# Side-chain replacements in a minibinder against a bacterial PilZ domain protein

The target was a bacterial PilZ domain-containing protein, and the sequence used may represent just one domain of it. Its binding site consisted mostly of β-strands, with exposed backbone available for pairing and a mix of hydrophobic and charged side chains.

Target sequence: MSSERREGPRLDILGELNGEMMVFQAMNVRDLSTTGAKVETPFALQLDSIHEFRLTLGERSVVVKGRVAHCQISDVEQEHISYQTGIEFVDLGDKVTEAIDTFLETVRTERRGGI

Starting minibinder, 94 residues: SNPVVFHLRKQYKAHLKIKQLSDDIIEYVITADDGTVVTLYYNKKTGKVEAILRDPDGNESKIDPSNVEFRADKESQKNVKPGVPLDPLGGKAQ

This is the structural model for those sequences.
């Protein structure tokens, strides 16, 4: 049996590891402040559950924890369901708060400069 | 014009198997405790990576490979042959 494996296609095993996988699922952002965000997703999140989020603010990314403060259906048009979820940030440090503030100030400046 | 990208970070205990599928293609199969499977295909000739997520119900979707990371337990890292590219797993080896 084992002697016949050389005739067919071979898959060389290069490694096997145990560990942790992280998957980052994109969400549409409706509103952002230093205390929270409103996001839109095609799925619901459980009320009061705590999740980690990666926020990409232009060229800078930060990781924050947030609690689902509310989650409700926002659109049921054309067979598509979307949920509007309110996220309340938890345990923000000063650096993350500053990053969000700086980004929001940049957005305000660009809106004025674009006129 | 300034993009805001918000990602929900989902973390899983998982097992990774790395295989040479062909001369040019390396396959990384990450199997999570809940039955979620992420498969990455790295083409060594072109440098391109493709990623597919299969949820526990069997639904598959193509995902952005930059949104998948794997962090190996320290003891298991020795179970990888020398020279195996680890860049597709989120840049810890980069």
């Amino acid at each position: 049996m084992s002697s016949e494996r050389r005739e067919g296609p071979r898959l060389d095993i290069l490694g096997e590891l145990n560990g942790e996988m992280m998957v980052f699922q994109a969400m549409n952002v409706r509103d952002l402040s230093t205390t929270g965000a409103k996001v839109e997703t095609p799925f619901a999140l459980q009320l009061d559950s705590i999740h980690e989020f990666r926020l990409t603010l232009g060229e800078r990314s930060v990781v924050v924890k947030g609690r689902v403060a509310h989650c409700q259906i926002s659109d049921v048009e054309q067979e598509h369901i979307s949920y509007q979820t309110g996220i309340e940030f938890v345990d923000l440090g000063d650096k993350v708060t500053e990053a969000i503030d700086t980004f929001l100030e940049t957005v305000r400046t660009e809106r004025r400069g674009g006129i | 014009s300034n993009p805001v990208v918000f990602h929900l970070r989902k973390q899983y205990k998982a097992h990774l198997k790395i295989k040479q599928l062909s001369d040019d293609i390396i396959e990384y199969v990450i199997t999570a405790d809940d039955g979620t499977v992420v498969t990455l295909y790295y083409n060594k000739k072109t440098g391109k990576v493709e990623a597919i997520l299969r949820d526990p119900d069997g639904n598959e979707s193509k995902i952005d490979p930059s949104n998948v990371e794997f962090r190996a337990d320290k003891e298991s890292q020795k179970n990888v042959k020398p020279g195996v590219p680890l860049d597709p797993l989120g840049g810890k080896a980069q």

All structures and all shifts in binding described here came from computation, and none was checked by experiment. Each design was made from the best one so far, called the parent, and compared with it. Replacements always refer to binder residues.

## 1. Gln11→Arg + Asp73→Leu

Gln11→Arg + Asp73→Leu was predicted to stabilize the complex. In the binder's first strand, Gln11 had hydrogen-bonded to target Glu20 and rested against Met22. Arginine instead formed salt bridges with target Glu20 and Glu52, a plausible benefit of putting a long cation near two acids. In a loop, Leu73 kept the backbone hydrogen bond and packing that aspartate had made with target Asn18.

The new charge pairs were the more visible change, but neither replacement was tested alone. Both were carried forward.

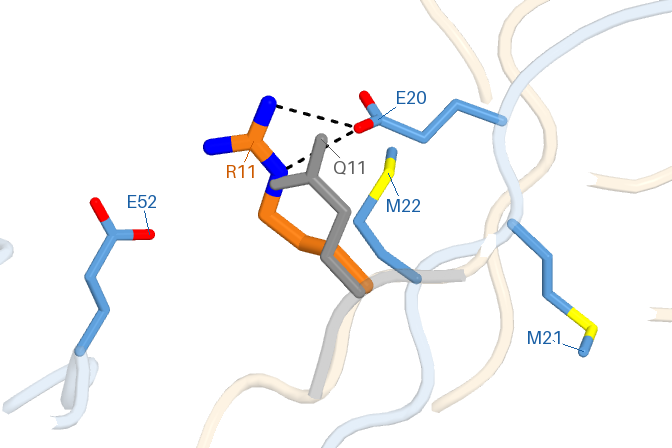
Gln11→Arg near target Glu20, Met22 and Glu52, with the old side chain in gray, the new one in orange and target residues in blue. Dashes in these pictures mark polar contacts in a single prediction; some don't hold up in repeat predictions, and the text doesn't count them.

## 2. Lys10→Phe + Leu16→Val

The design with Lys10→Phe + Leu16→Val ranked lower than the parent and was dropped. Both first-strand positions kept their backbone hydrogen bonds. Phe10 added contacts with target Gln25 and Phe43, and the shorter Val16 still touched target Leu17. Elsewhere, binder Lys17 lost its salt bridge to target Glu16. These mixed changes did not clearly explain the decline.

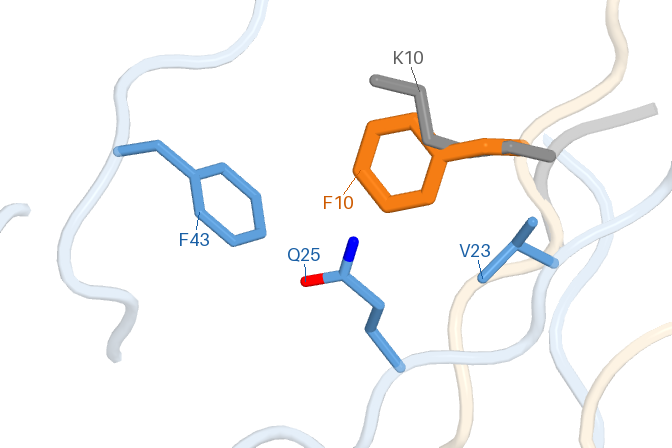
Lys10→Phe beside target Val23, Gln25 and Phe43.

## 3. Tyr12→Asn + Leu73→Tyr

Tyr12→Asn + Leu73→Tyr gave a poorer predicted binder, so the parent stayed. Tyr12, in the first strand, had lain against target Met21 and Val23, whereas the small, polar asparagine kept only the backbone hydrogen bond to Met21. Tyr73 extended its loop's contact from target Asn18 to Gly19 and Glu20. Removing an aromatic ring from two hydrophobic side chains may have outweighed that gain, although the replacements were not separated.

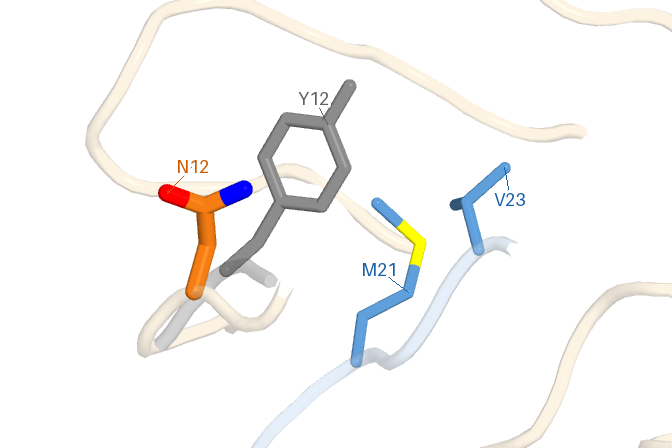
Tyr12→Asn with target Met21 and Val23.

## 4. Glu69→Asn + Ala72→Tyr

By the score, Glu69→Asn + Ala72→Tyr was inferior, and neither replacement was kept. Both lay in the binder's sixth strand. Asn69 preserved the backbone bond to target Met22 but lost glutamate's packing against Met22 and Phe24. Tyr72 touched target Leu17 as alanine had, while nearby binder Leu73 and Ser76 lost their hydrogen bonds to target Asn18. Too little reach at 69, too much bulk at 72, or both could have been responsible.

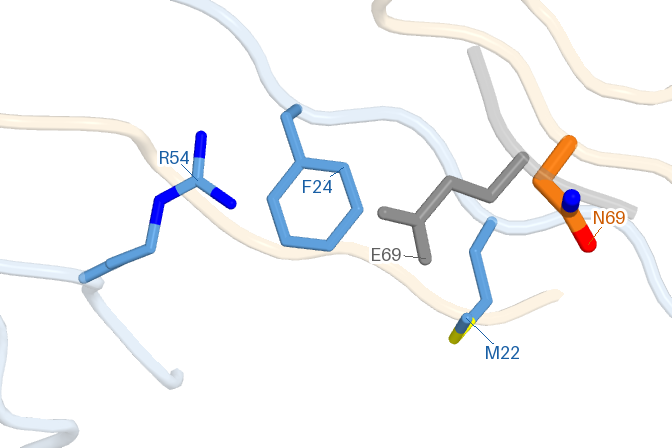
Glu69→Asn near target Met22, Phe24 and Arg54.

## 5. Phe70→Asn

Phe70→Asn was predicted to destabilize the complex and was discarded. From the sixth strand, the phenylalanine had covered the target stretch from Leu17 to Met21. Asparagine only grazed Glu20 and Met21, and binder His15 and Lys17 also lost polar interactions with the target. The likely cost was the loss of a broad nonpolar surface, perhaps compounded by leaving an amide in a partly hydrophobic space.

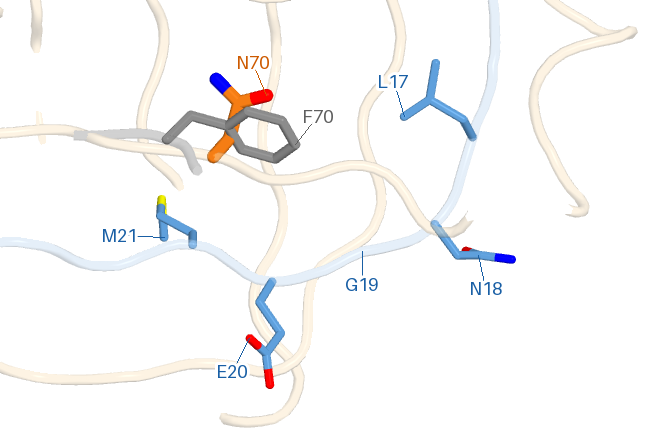
Phe70→Asn alongside the target segment from Leu17 to Met21.

## 6. Leu8→Phe

With Leu8→Phe, the design was predicted to bind more weakly, and leucine was retained. This first-strand residue had contacted target His51 and Phe53. Phenylalanine kept both contacts and the backbone bond to target Gln25, and it also reached Met27 and Leu45. The contacts alone did not account for the result. The rigid ring may have fitted less comfortably even while touching more of the target.

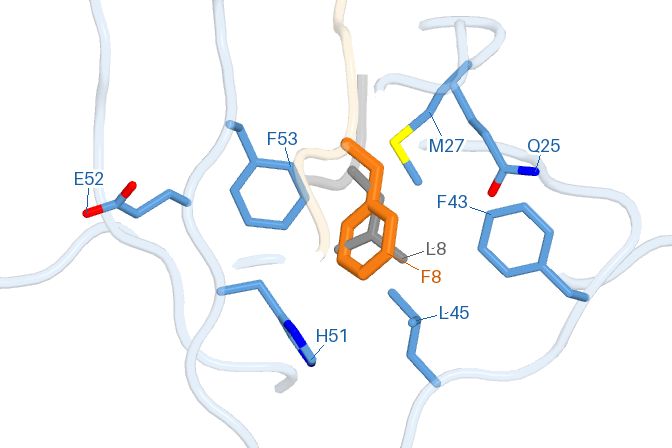
Leu8→Phe among target Gln25, Met27, Leu45, His51 and Phe53.

## 7. Leu21→Met

Leu21→Met left the ranking about the same. Leucine, far along the first strand, had made no consistent contact with the target, while methionine reached Leu11 in a target loop. Such a peripheral contact apparently offered little, and the parent was kept. The salt bridge from binder Lys17 to target Glu16 disappeared here too, which made its loss a weak explanation for the earlier declines.

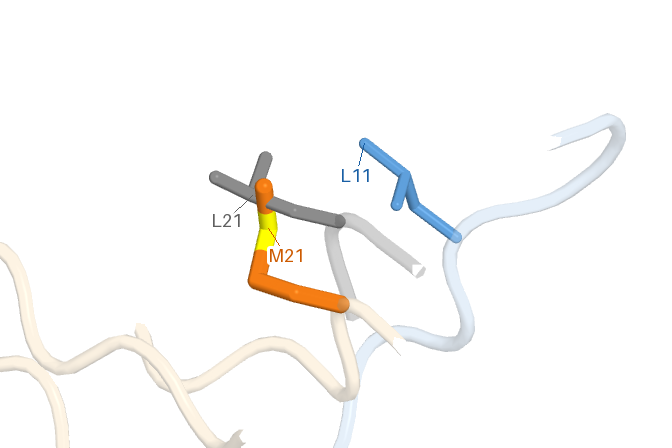
Leu21→Met next to target Leu11.

## 8. Val84→Ala

Val84→Ala was roughly equal to the parent by the score and was not adopted. Valine had leaned on target Leu14 from a binder loop, and alanine hardly reached it. Binder Ile18, Gln20, Ile26 and Lys81 also surrounded that leucine, which may have made one contributor dispensable.

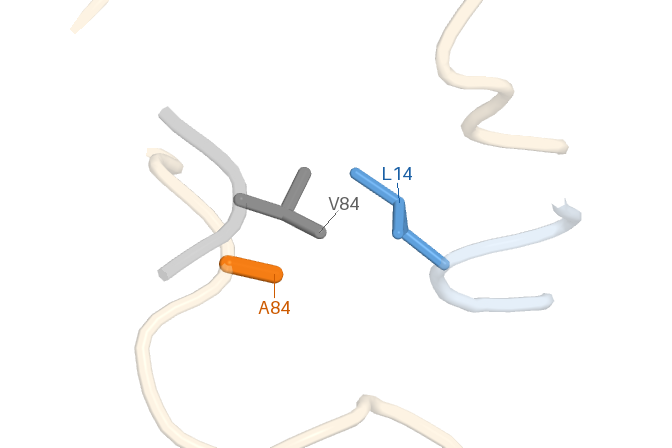
Val84→Ala beside target Leu14.

## 9. Asn67→Ile

Asn67→Ile ranked lower, leaving the parent in place. In the loop just before the sixth strand, asparagine had both packed against target Phe24 and formed a backbone hydrogen bond with it. Isoleucine kept only the bond. Although more hydrophobic, it made less contact with the aromatic neighbor, possibly because its β-branched shape suited this loop poorly.

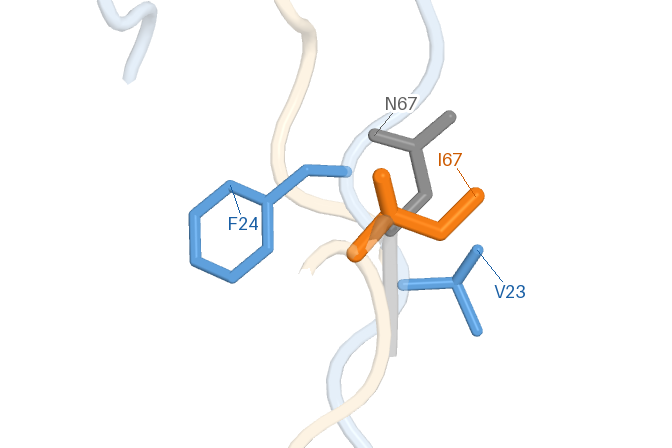
Asn67→Ile near target Val23 and Phe24.

## 10. Glu69→Gln

Predicted binding was essentially unchanged by Glu69→Gln, so glutamate stayed. Glutamine reproduced the backbone bond to target Met22 and the packing against Met22 and Phe24. Because it removed the charge while preserving length, the charge appeared unimportant here. The shorter asparagine in design 4 had lost that packing, consistent with a need for reach, though that design also carried a second replacement.

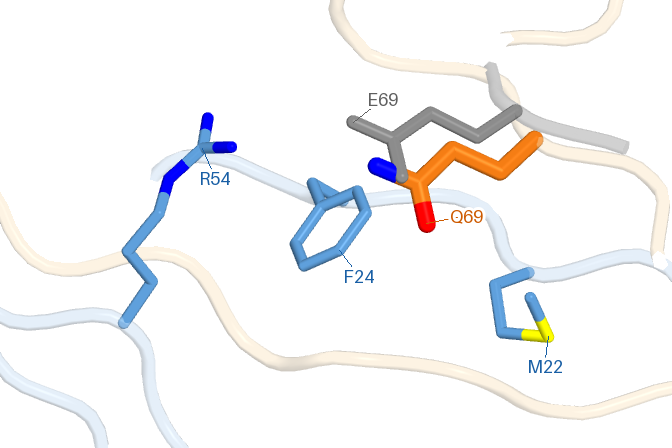
Glu69→Gln with target Met22, Phe24 and Arg54.

## 11. Val5→Lys

Val5→Lys produced a better predicted binder and became the parent. At the beginning of the first strand, both residues made the same backbone hydrogen bond with target Thr56, and lysine gained no side-chain contact. The contacts therefore left the improvement unexplained. One possibility was that a charged side chain suited a solvent-facing position better than valine did.

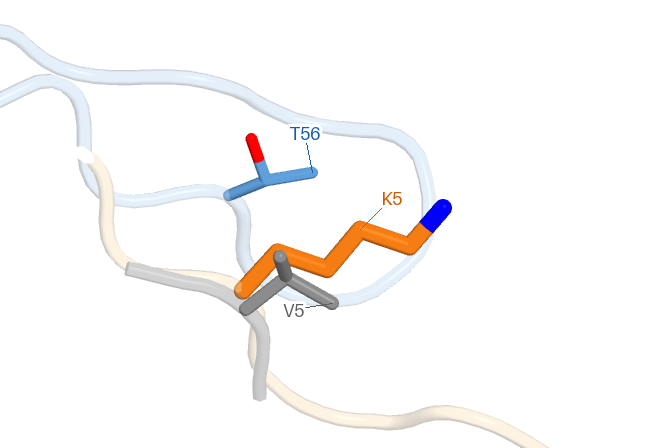
Val5→Lys next to target Thr56.

## 12. Arg11→Phe + Arg71→Glu

Together, Arg11→Phe + Arg71→Glu were predicted to destabilize the complex. Arg11 had formed a salt bridge with target Glu20, which phenylalanine exchanged for packing against Glu20 and Met22. In the sixth strand, Glu71 kept the backbone bond to target Glu20 but brought a negative charge close to it.

The same target acid thus lost a positive partner and gained a repulsive neighbor. That suggested an electrostatic penalty, without showing each replacement's share. Both arginines were retained.

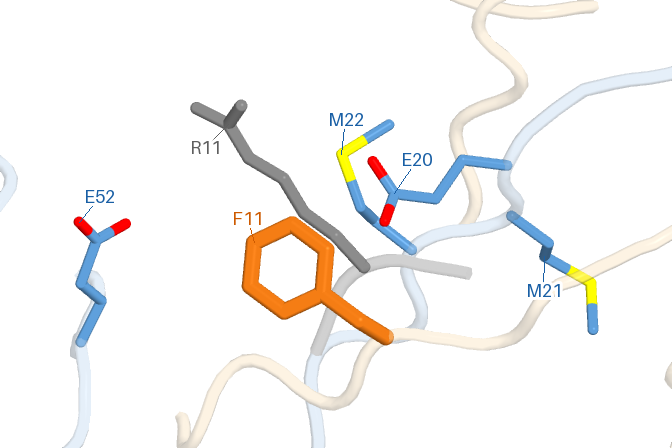
Arg11→Phe near target Glu20, Met22 and Glu52.

## 13. His7→Glu

His7→Glu ranked about level with the parent and was not carried forward. Glutamate preserved this first-strand position's contacts with target Phe24, Gln25 and Ala26, along with its backbone bond to Arg54. It also added packing and a salt bridge with that arginine. Pairing charges requires stripping some water from them, a cost that may have canceled the attraction.

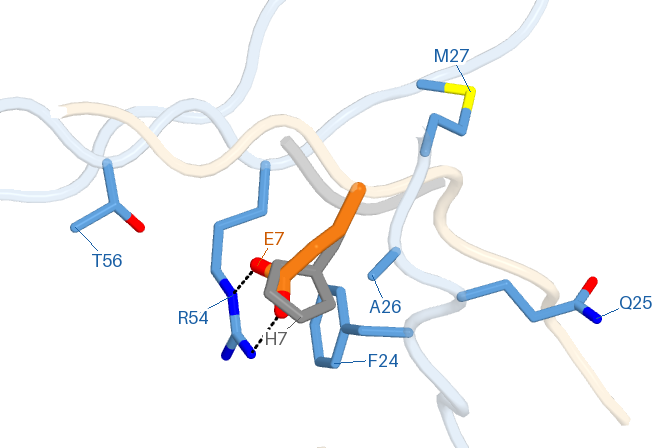
His7→Glu among target Phe24, Gln25, Ala26 and Arg54.

## 14. Phe6→Met + Phe70→Gly

Phe6→Met + Phe70→Gly made no appreciable difference to the ranking. From the first strand, Phe6 had occupied a hydrophobic pocket formed by target Met27, Val29, Ala37, Val39, Phe53, Leu55 and Phe89. Methionine kept the backbone bond to Met27 and packed against all of these except Met27 and Phe89. Gly70 gave up nearly all the contact that phenylalanine had made along target Leu17 to Met21.

Since Phe70→Asn had ranked lower, a tie was notable. Met6 may have offset a loss at 70, or glycine may have been better tolerated there than asparagine. The parent was unchanged.

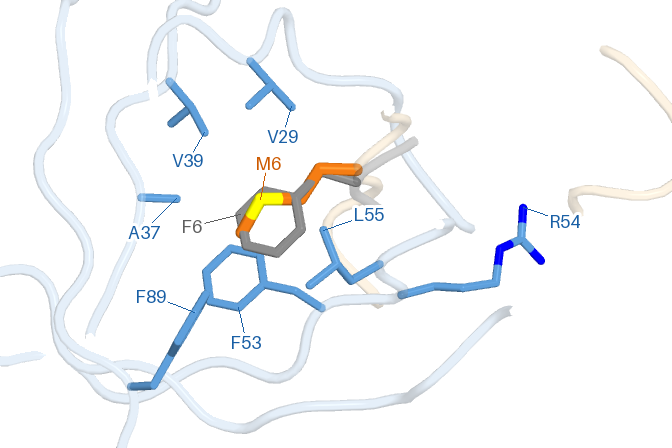
Phe6→Met among target Val29, Ala37, Val39, Phe53, Leu55 and Phe89.

## 15. Phe6→Met + Lys17→Leu

The design carrying Phe6→Met + Lys17→Leu was predicted to bind more tightly, and both replacements entered the parent. Met6 again contacted target Val29, Ala37, Val39, Phe53 and Leu55, where a flexible chain may have settled more easily than a ring. Farther along the first strand, leucine at binder position 17 gave up the salt bridge to target Glu16 but still lay against that residue and also reached Ile13. Either change could have helped, since neither was isolated.

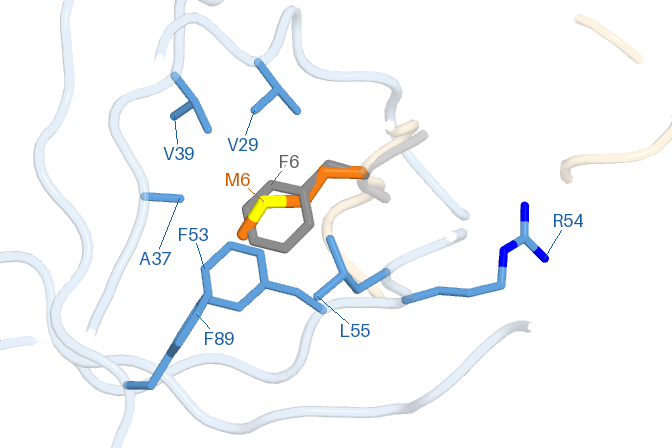
Phe6→Met with target Val29, Val39, Phe53, Leu55 and Phe89 around it.

## 16. Leu17→Arg + Thr36→Val

Leu17→Arg + Thr36→Val was neither superior nor inferior by the score, and the parent stood. Binder Arg17 restored the salt bridge to target Glu16 while losing contact with Ile13. In the third strand, Val36 only brushed target Met21, as threonine had. Position 17 seemed to accept either hydrophobic packing or charge pairing, an indirect hint that Met6 had contributed to the previous gain.

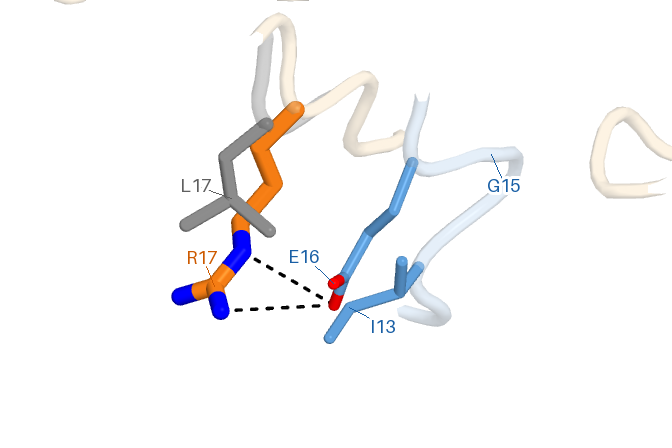
Binder Leu17→Arg beside target Ile13, Gly15 and Glu16.

## 17. Leu16→Ala + Ser22→Gln

Leu16→Ala + Ser22→Gln gave a comparable predicted binder and was not adopted. Both positions lay in the first strand. Ala16 kept the backbone bond to target Leu17 but lost the side-chain packing, while position 22 had no persistent target contact before or after. Binder Gln77 gained a contact with target Leu17, and several other binder residues already surrounded it, which may have cushioned the loss.

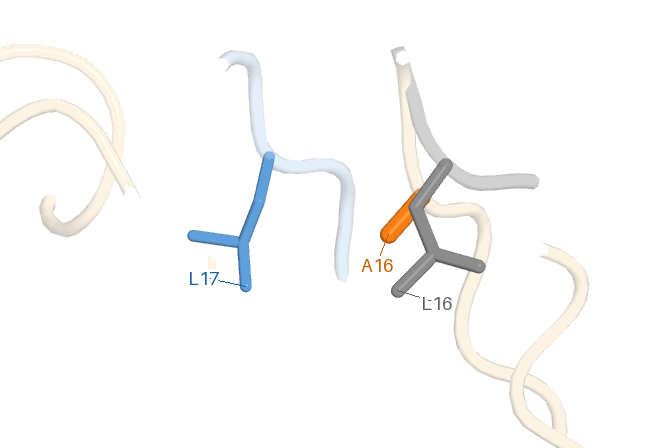
Leu16→Ala next to target Leu17.

## The best design and what the target favored

Design 15 was the best overall and ranked far higher than the start. It carried Val5→Lys + Phe6→Met + Gln11→Arg + Lys17→Leu + Asp73→Leu, and its interface was predicted with confidence.

Final sequence: SNPVKMHLRKRYKAHLLIKQLSDDIIEYVITADDGTVVTLYYNKKTGKVEAILRDPDGNESKIDPSNVEFRALKESQKNVKPGVPLDPLGGKAQ

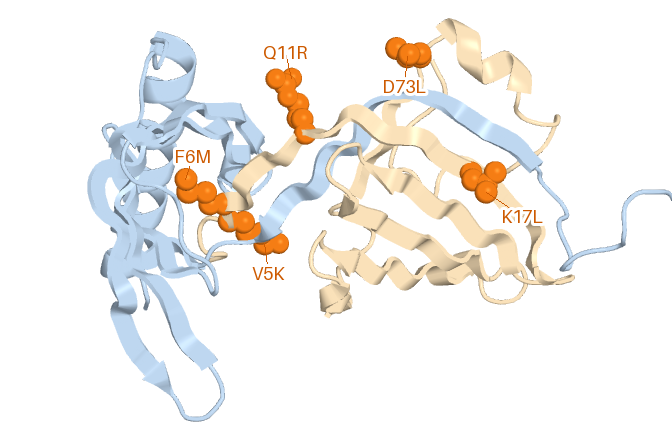
The whole final complex, with the target in pale blue, the binder in pale orange and side chains that differ from the start as orange spheres.

The predictions favored a binder whose first and sixth strands paired with the target's backbone and placed well-fitting side chains on its hydrophobic patches. That meant methionine at binder position 6 in the pocket around target Val39 and Phe53, and leucine rather than phenylalanine at 8. Aromatic residues at 12 and 70 covered target Met21, although glycine at 70 was tolerated alongside Met6. Near target Phe24, the models favored asparagine at 67 and accepted either glutamate or glutamine at 69.

Among charged residues, the predictions favored arginines at binder positions 11 and 71 near target Glu20. The exact pairing varied: in the final model, Arg71 made the salt bridge and Arg11 simply lay against the acid. Lysine was preferred to valine at 5, while positions 7, 17, 21 and 84 tolerated the alternatives tried.

The predictions argued against phenylalanine at 8, isoleucine at 67 and asparagine at 70. Less directly, paired replacements argued against an acid beside target Glu20, short polar residues at 12 or 69, and bulky rings at 10 or 72. An added contact or salt bridge alone was not a reliable sign of tighter predicted binding.